Side-chain replacements in a nanobody against a bacterial acetyltransferase

The target is the amino-acid N-acetyltransferase of Chitinimonas taiwanensis.

Target sequence: MHIEPISDLRAAQQLLAAMDLPYADLATLPDLTLVGMHSAGELVAMAGIEGHAQIGLLRSLAVAPAYRQQGLASQLIAHLEQLARQQGRHTLYLLTTSAEAFFVRHGYQAIAREAAPPALRQTSQFSTLCPASARILSKPLT

Starting nanobody, numbered sequentially along the chain: DVQLQASGGGSVQAGGSLRLSCVASQNILSFLVMGWYRQVPGSQRERVALIGDRGTIYAGSVEGRFTISRDNAKNSIYLQMNNLKPEDSAVYYCRAADYRDYWGQGTQVTVSS

This is the structural model for those sequences.
């Protein structure tokens, strides 16, 4: 299964809605990179970076249930980290309610909300779309 | 407001089949996704099957046994459930989503061993 850019935004929104993840703001983001994996022509896994100059917000990580436990999430994250480096970003951030241990294994570290850059605290992900209980993690990309 | 009416539940022996239907009060092409969830008492509601313009998604536990479909002319989705197992017993809920989530009243499915 190959990782490729997502050109069909409706397919991405459908997968996110099906996984109970935020999707309404995707069309309004000026610096959004979305990548995905297809099986039999259907989008089955995806992830993205919401860009903010030299930092990025990892978001929209979704894997269809039938394709879980196959390392697809890890492959998508590794791909996006390399892409973020190529885009000149030096740090990735994310919010999660349930996957902290997974991201810690991938080199991410929890931070206080007050330690997140102001640009990220003003995003829809931080302010309205994710629960206030979500953990905030970061990873330097040096 | 959107109303979703689920039907087709009932009692069946293990290995049997049932077909659930969900009728929406409006044109279902306006929804991003529709589908079925199920819940047993004391557990979280779990995704069973979802359908949209770009394909379908199934829970691993039902893959190959359940088939979701839709009939746009009847504003309906269906869940064909084959080779039913006792662990499939639950209340099944119809869901539709655009920028909001809409839920139907549940229909009970009971599978006897």
């Amino acid at each position: 299964m190959h990782i490729e850019p997502i050109s069909d935004l409706r397919a991405a929104q459908q997968l996110l809605a099906a996984m109970d993840l935020p999707y309404a703001d995707l069309a309004t983001l000026p610096d959004l990179t979305l990548v995905g994996m297809h099986s039999a022509g259907e989008l089955v896994a995806m992830a993205g970076i919401e860009g903010h100059a030299q930092i990025g917000l990892l978001r929209s990580l979704a894997v269809a249930p039938a394709y879980r436990q196959q390392g697809l999430a890890s492959q998508l994250i590794a791909h996006l980290e390399q892409l973020a480096r190529q885009q000149g970003r030096h740090t990735l951030y994310l919010l999660t309610t349930s996957a902290e241990a997974f991201f810690v294994r991938h080199g991410y570290q929890a931070i206080a909300r007050e330690a997140a850059p102001p640009a990220l605290r003003q995003t829809s992900q931080f302010s309205t779309l994710c629960p206030a209980s979500a953990r905030i993690l970061s990873k330097p990309l040096t | 407001d959107v109303q979703l009416q689920a039907s087709g539940g009932g009692s069946v022996q293990a290995g049997g089949s049932l077909r659930l239907s969900c009728v929406a009060s409006q044109n279902i092409l306006s929804f991003l996704v529709m589908g079925w969830y199920r819940q047993v008492p004391g557990s979280q509601r779990e995704r069973v099957a979802l359908i949209g313009d770009r394909g379908t998604i199934y829970a691993g536990s039902v893959e190959g046994r359940f088939t979701i479909s839709r009939d746009n002319a009847k504003n309906s989705i269906y869940l064909q459930m084959n080779n039913l197992k006792p662990e499939d017993s639950a209340v099944y809920y119809c869901r539709a989503a655009d920028y909001r989530d809409y839920w139907g009243q549940g229909t009970q499915v009971t599978v006897s061993s």

All structures and binding effects described here are computed, and none is measured.

The first step replaces R with P at position 54, in the binder's CDR2, and the variant is far inferior by the score. In the starting design, R54 lies against target D8, R10 and A11, forms a salt bridge with D8 and makes a backbone hydrogen bond to Q14. The variant cannot be placed reliably. Proline lacks both the charge and a backbone NH, and it restricts the loop, any of which could matter. The starting design remains the current lead.

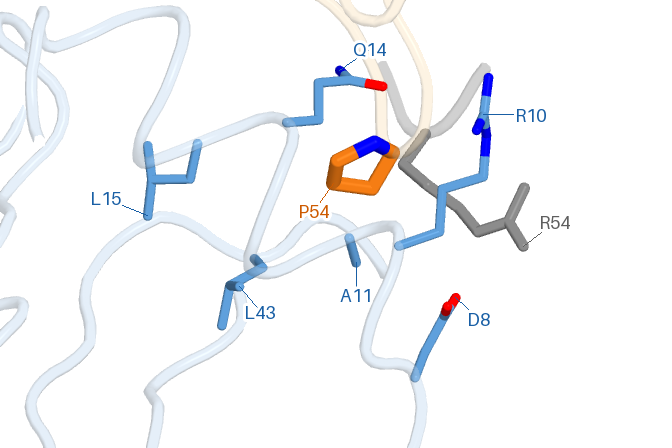
R to P at position 54, overlaid on the earlier pose, with the old side chain gray, the new one orange and target D8, R10, A11 and Q14 blue. In every panel, a dashed line is a polar contact in that particular model; the description keeps to bonds found in a majority of the models.

Next, L to D at position 50 of CDR2 underperforms in silico. Binder L50 rests on the methyl group of target A18. The aspartate variant has no dependable pose, plausibly because a carboxylate gives up water there without finding a polar partner.

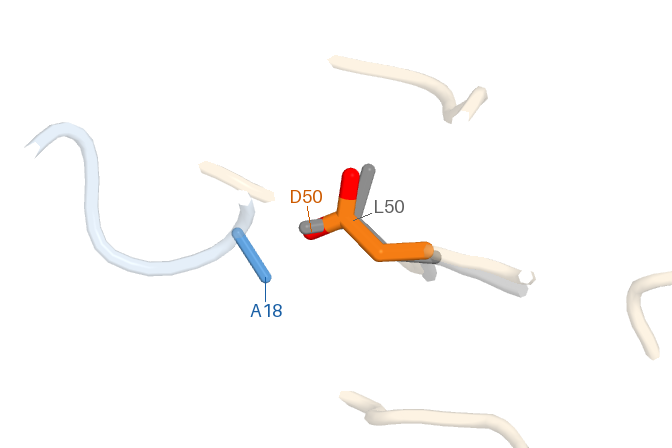
L to D at position 50, beside target A18.

R to N at position 54 is disfavored by the calculation. Asparagine keeps an ordinary backbone, which may be why it costs less than proline. It cannot reproduce the salt bridge to target D8, however, and the variant's placement is uncertain.

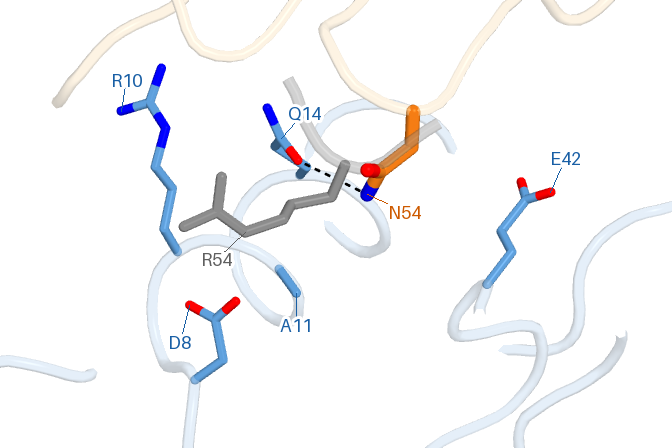
R to N at position 54, with target D8, R10, A11, Q14 and E42.

In CDR1, L to P at position 32 is inferior by the score. Binder L32 nestles among target R10, Q13, Q14 and Y23, where it can meet an aromatic ring and the carbon stems of polar side chains. No clear binding mode emerges with proline, which probably reaches less far and may distort the loop.

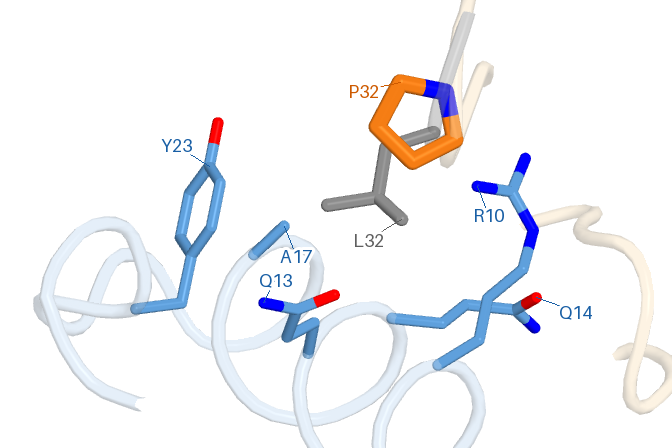
L to P at position 32, overlaid on the earlier pose, with target R10, Q13, Q14 and Y23.

Replacing D with H at position 53, in CDR2, gives a variant that underperforms by a wide margin in silico. Binder D53 forms a salt bridge with target R10 and a backbone hydrogen bond to Q14. Histidine is bulkier and lacks the negative charge, a likely reason that the model finds no convincing complex.

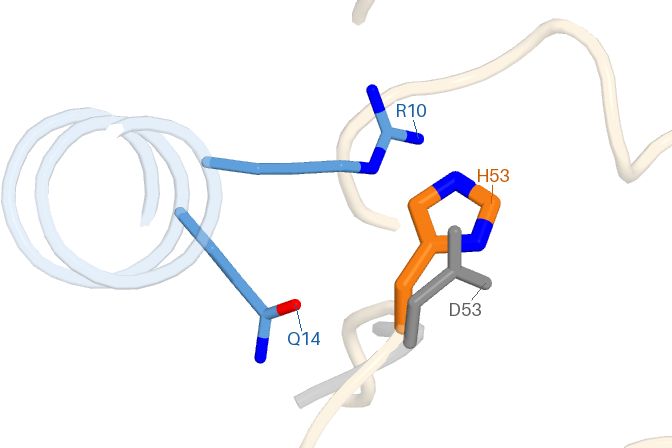
D to H at position 53, overlaid on the earlier pose, with target R10 and Q14.

The next step, L to F at position 32, is strongly disfavored by the calculation. Phenylalanine is hydrophobic like leucine, yet the variant has no reliable pose. Together with the proline result, this suggests that the surface around target Q13, Q14 and Y23 selects for shape as well as nonpolar character.

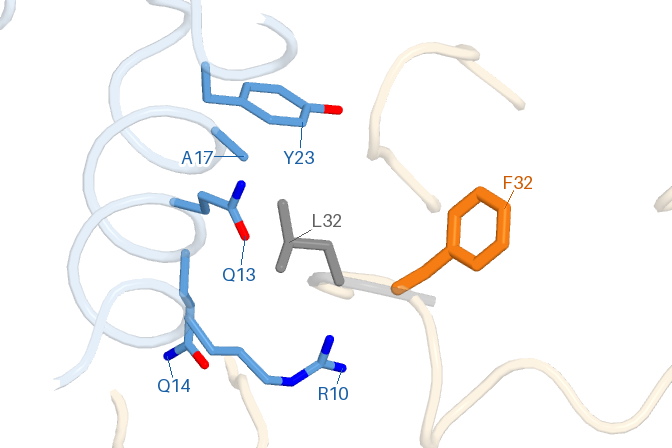
L to F at position 32, overlaid on the earlier pose, with target R10, Q13, Q14 and Y23.

With D to E at position 53, the design is far inferior by the score. The charge that pairs with target R10 is preserved, but the predicted complex becomes uncertain. Charge alone therefore seems insufficient, and the extra methylene may put the carboxylate out of position.

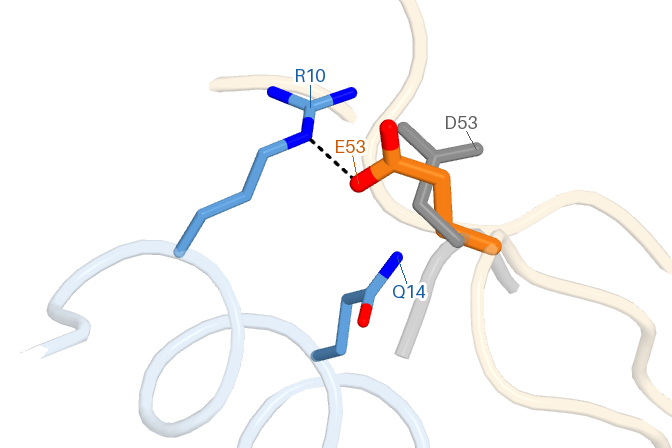
D to E at position 53, with target R10 and Q14.

In CDR3, A to I at position 97 outperforms the current lead by a wide margin in silico. Binder A97 has no consistent contact, whereas isoleucine reaches target A17. Elsewhere, binder V33 settles against target Q14, while hydrogen bonds are lost between binder G55 and target Q14 and between binder R95 and the backbone of target A17. The added nonpolar packing appears to outweigh those losses. This variant becomes the current lead.

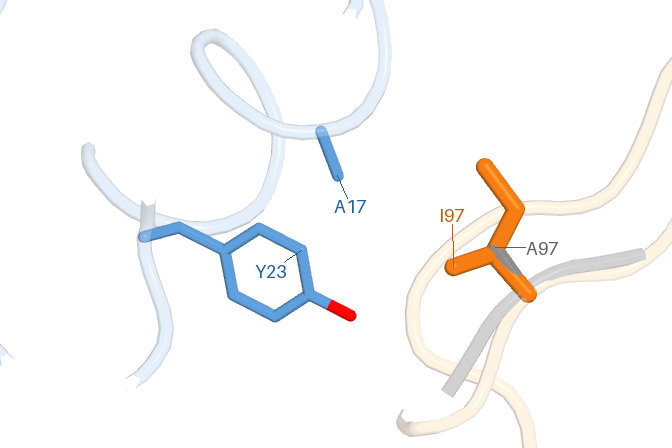
A to I at position 97, with target A17 and Y23.

On that background, D to R at position 53 is heavily disfavored by the calculation. A positive side chain replaces the partner of target R10, and no trustworthy pose results. Repulsion may contribute, but the histidine and glutamate results point to a broader need for both aspartate's charge and its short reach.

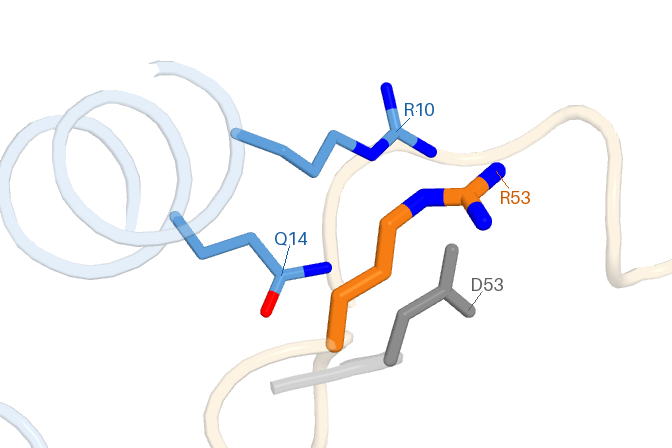
D to R at position 53, overlaid on the earlier pose, with target R10 and Q14.

The following step combines L to S at position 29, in CDR1, with Y to N at position 58, in CDR2, and is superior by the score. Before and after, position 29 only grazes target R10, and position 58 only grazes target P65 and A66. Binder I57 loses its packing against target M19. These contacts do not explain the gain, and neither replacement can be credited alone. Both pass into the current lead.

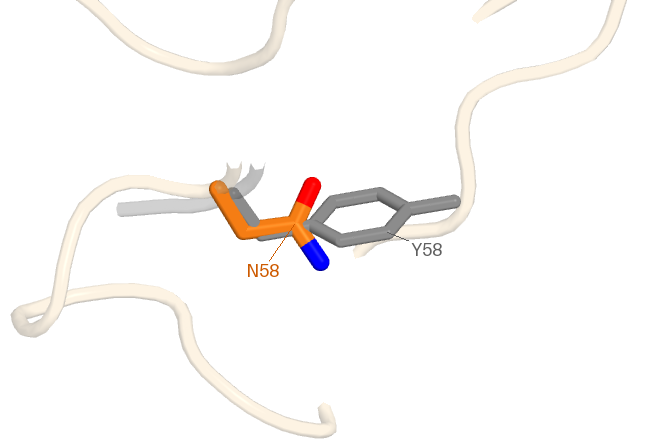
Y to N at position 58, with no target residue near enough to be drawn.

G to L at position 52, in CDR2, is favored by the calculation. Glycine hardly reaches target Q14, while leucine supplies a side chain to lie against it. Binder V33 also gains packing with target A17 and A18, and binder S29 gains a backbone hydrogen bond to target R10. Binder R54 stops packing against target D8, and framework R47 leaves both target M19 and the like-charged R68. A closer fit along the target helix may account for the improvement. L52 joins the current lead.

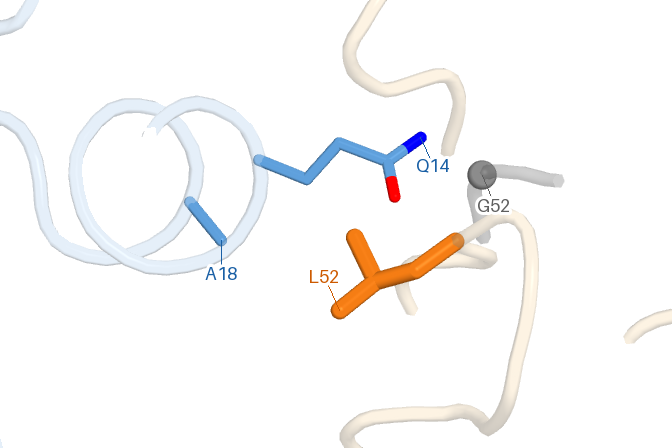
G to L at position 52, with target Q14 and A18.

Pairing G to E at position 55, in CDR2, with R to E at position 95, in CDR3, makes the design far inferior by the score. Binder G55 only brushes target E42, but E55 presses a like charge against it. Binder R95 forms a salt bridge with target D20, whereas E95 has no lasting contact. Binder V33 also loses its packing on the helix. Both new acids look poorly suited to their acidic neighbors, though their effects cannot be separated.

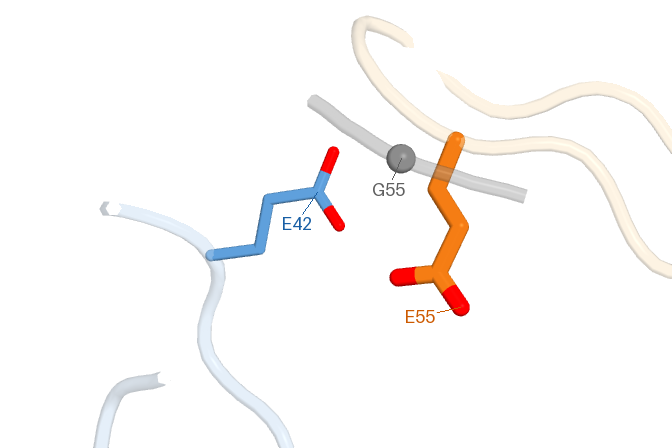
G to E at position 55, beside target E42.

R to K at position 54 comes out about level by the score. In the current lead, R54 lies against target G41 and hydrogen bonds to its backbone, while lysine only skims G41 and E42. Those contacts seem dispensable, at least when a long, positive side chain remains. The current lead keeps R54.

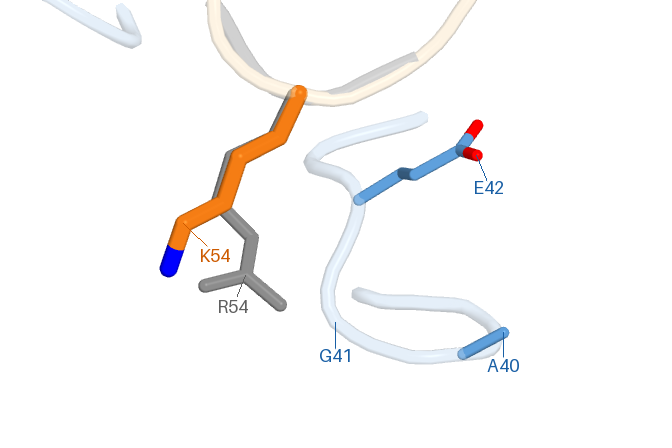
R to K at position 54, with target A40, G41 and E42.

Together, L to T at position 32 and L to S at position 52 greatly underperform in silico. Both binder leucines cover target Q14, and L32 also meets target R10, Q13 and Y23. With smaller, polar side chains, the binder cannot be positioned with confidence. Lost packing is a reasonable explanation, but this step does not show which replacement matters more.

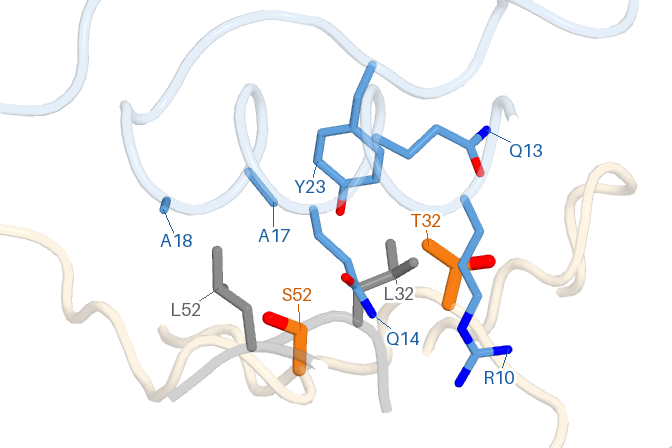
L to T at position 32 and L to S at position 52, with target R10, Q13, Q14, A18 and Y23.

Another step joins S to E at position 30, in CDR1, with G to N at position 55, and the calculation disfavors it. Binder S30 has a glancing contact with target R10, and glutamate forms no stable interaction despite its complementary charge. Binder N55 rests against target E42, but backbone hydrogen bonds from binder S29 to target R10 and from binder D53 to target Q14 disappear. Either replacement may shift the loops.

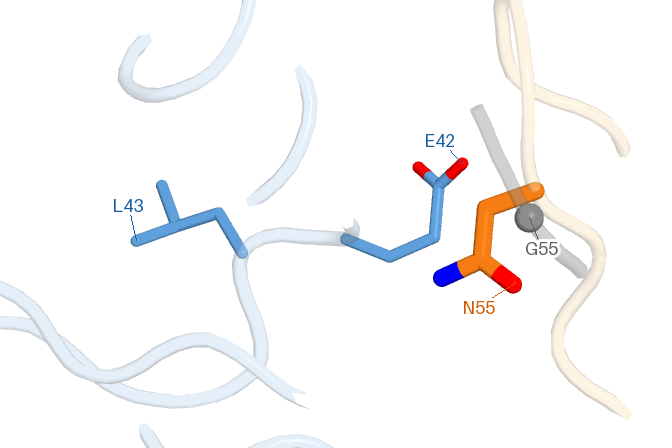
G to N at position 55, with target E42 and L43.

V to Y at position 33, in CDR1, is inferior by the score. Binder V33 fits against target Q14, A17 and A18, whereas tyrosine keeps the alanines and loses Q14. A compact, branched side chain probably follows this helix surface better than a long aromatic one.

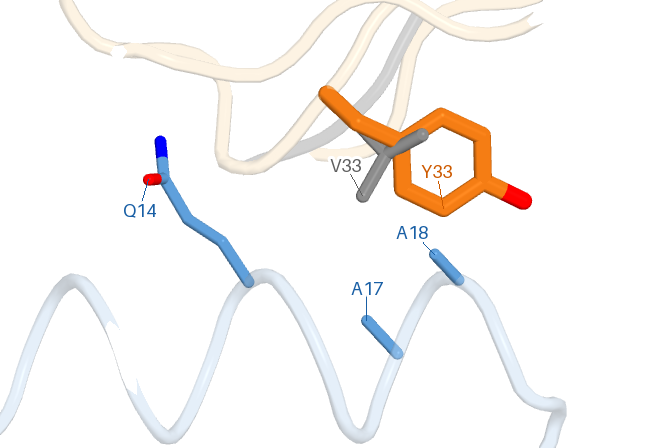
V to Y at position 33, with target Q14, A17 and A18.

The best design overall carries L to S at position 29, G to L at position 52, Y to N at position 58 and A to I at position 97. It is far superior to the starting design by the score, and its interface is predicted with confidence.

Final sequence: DVQLQASGGGSVQAGGSLRLSCVASQNISSFLVMGWYRQVPGSQRERVALILDRGTINAGSVEGRFTISRDNAKNSIYLQMNNLKPEDSAVYYCRAIDYRDYWGQGTQVTVSS

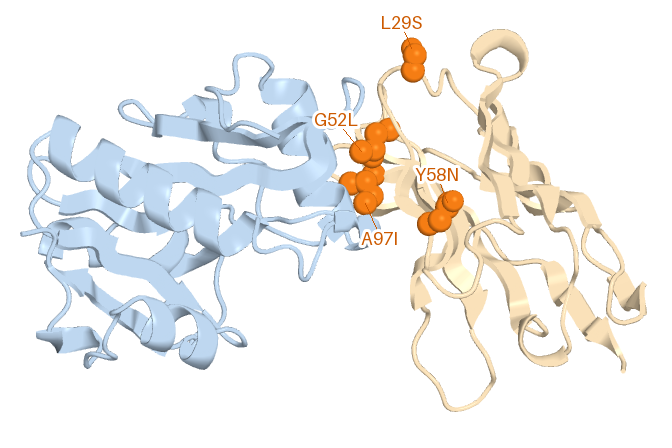
The whole final complex, with the target pale blue, the binder pale orange and the side chains that differ from the start as orange spheres.

The predictions favor a binder that covers the target helix from R10 to M19, along with nearby Y23, using aliphatic side chains. Binder L32 and L52 lie against target Q14, binder V33 and L50 cover target A18, and binder I97 reaches target A17 and Y23. Enlarging a small residue helps at positions 52 and 97, where the new side chain reaches the helix.

Around this patch, the calculation favors aspartate specifically at binder position 53, opposite target R10, and accepts either arginine or lysine at position 54. It also supports keeping binder R95 opposite target D20 and glycine at position 55, and adopting binder S29 and N58, although that evidence comes only from paired replacements. The predictions argue against proline at binder positions 32 and 54, asparagine at 54, aromatic rings at 32 and 33, an acid at 50, small polar residues at 32 and 52 together, and the combination of acids facing target D20 and E42.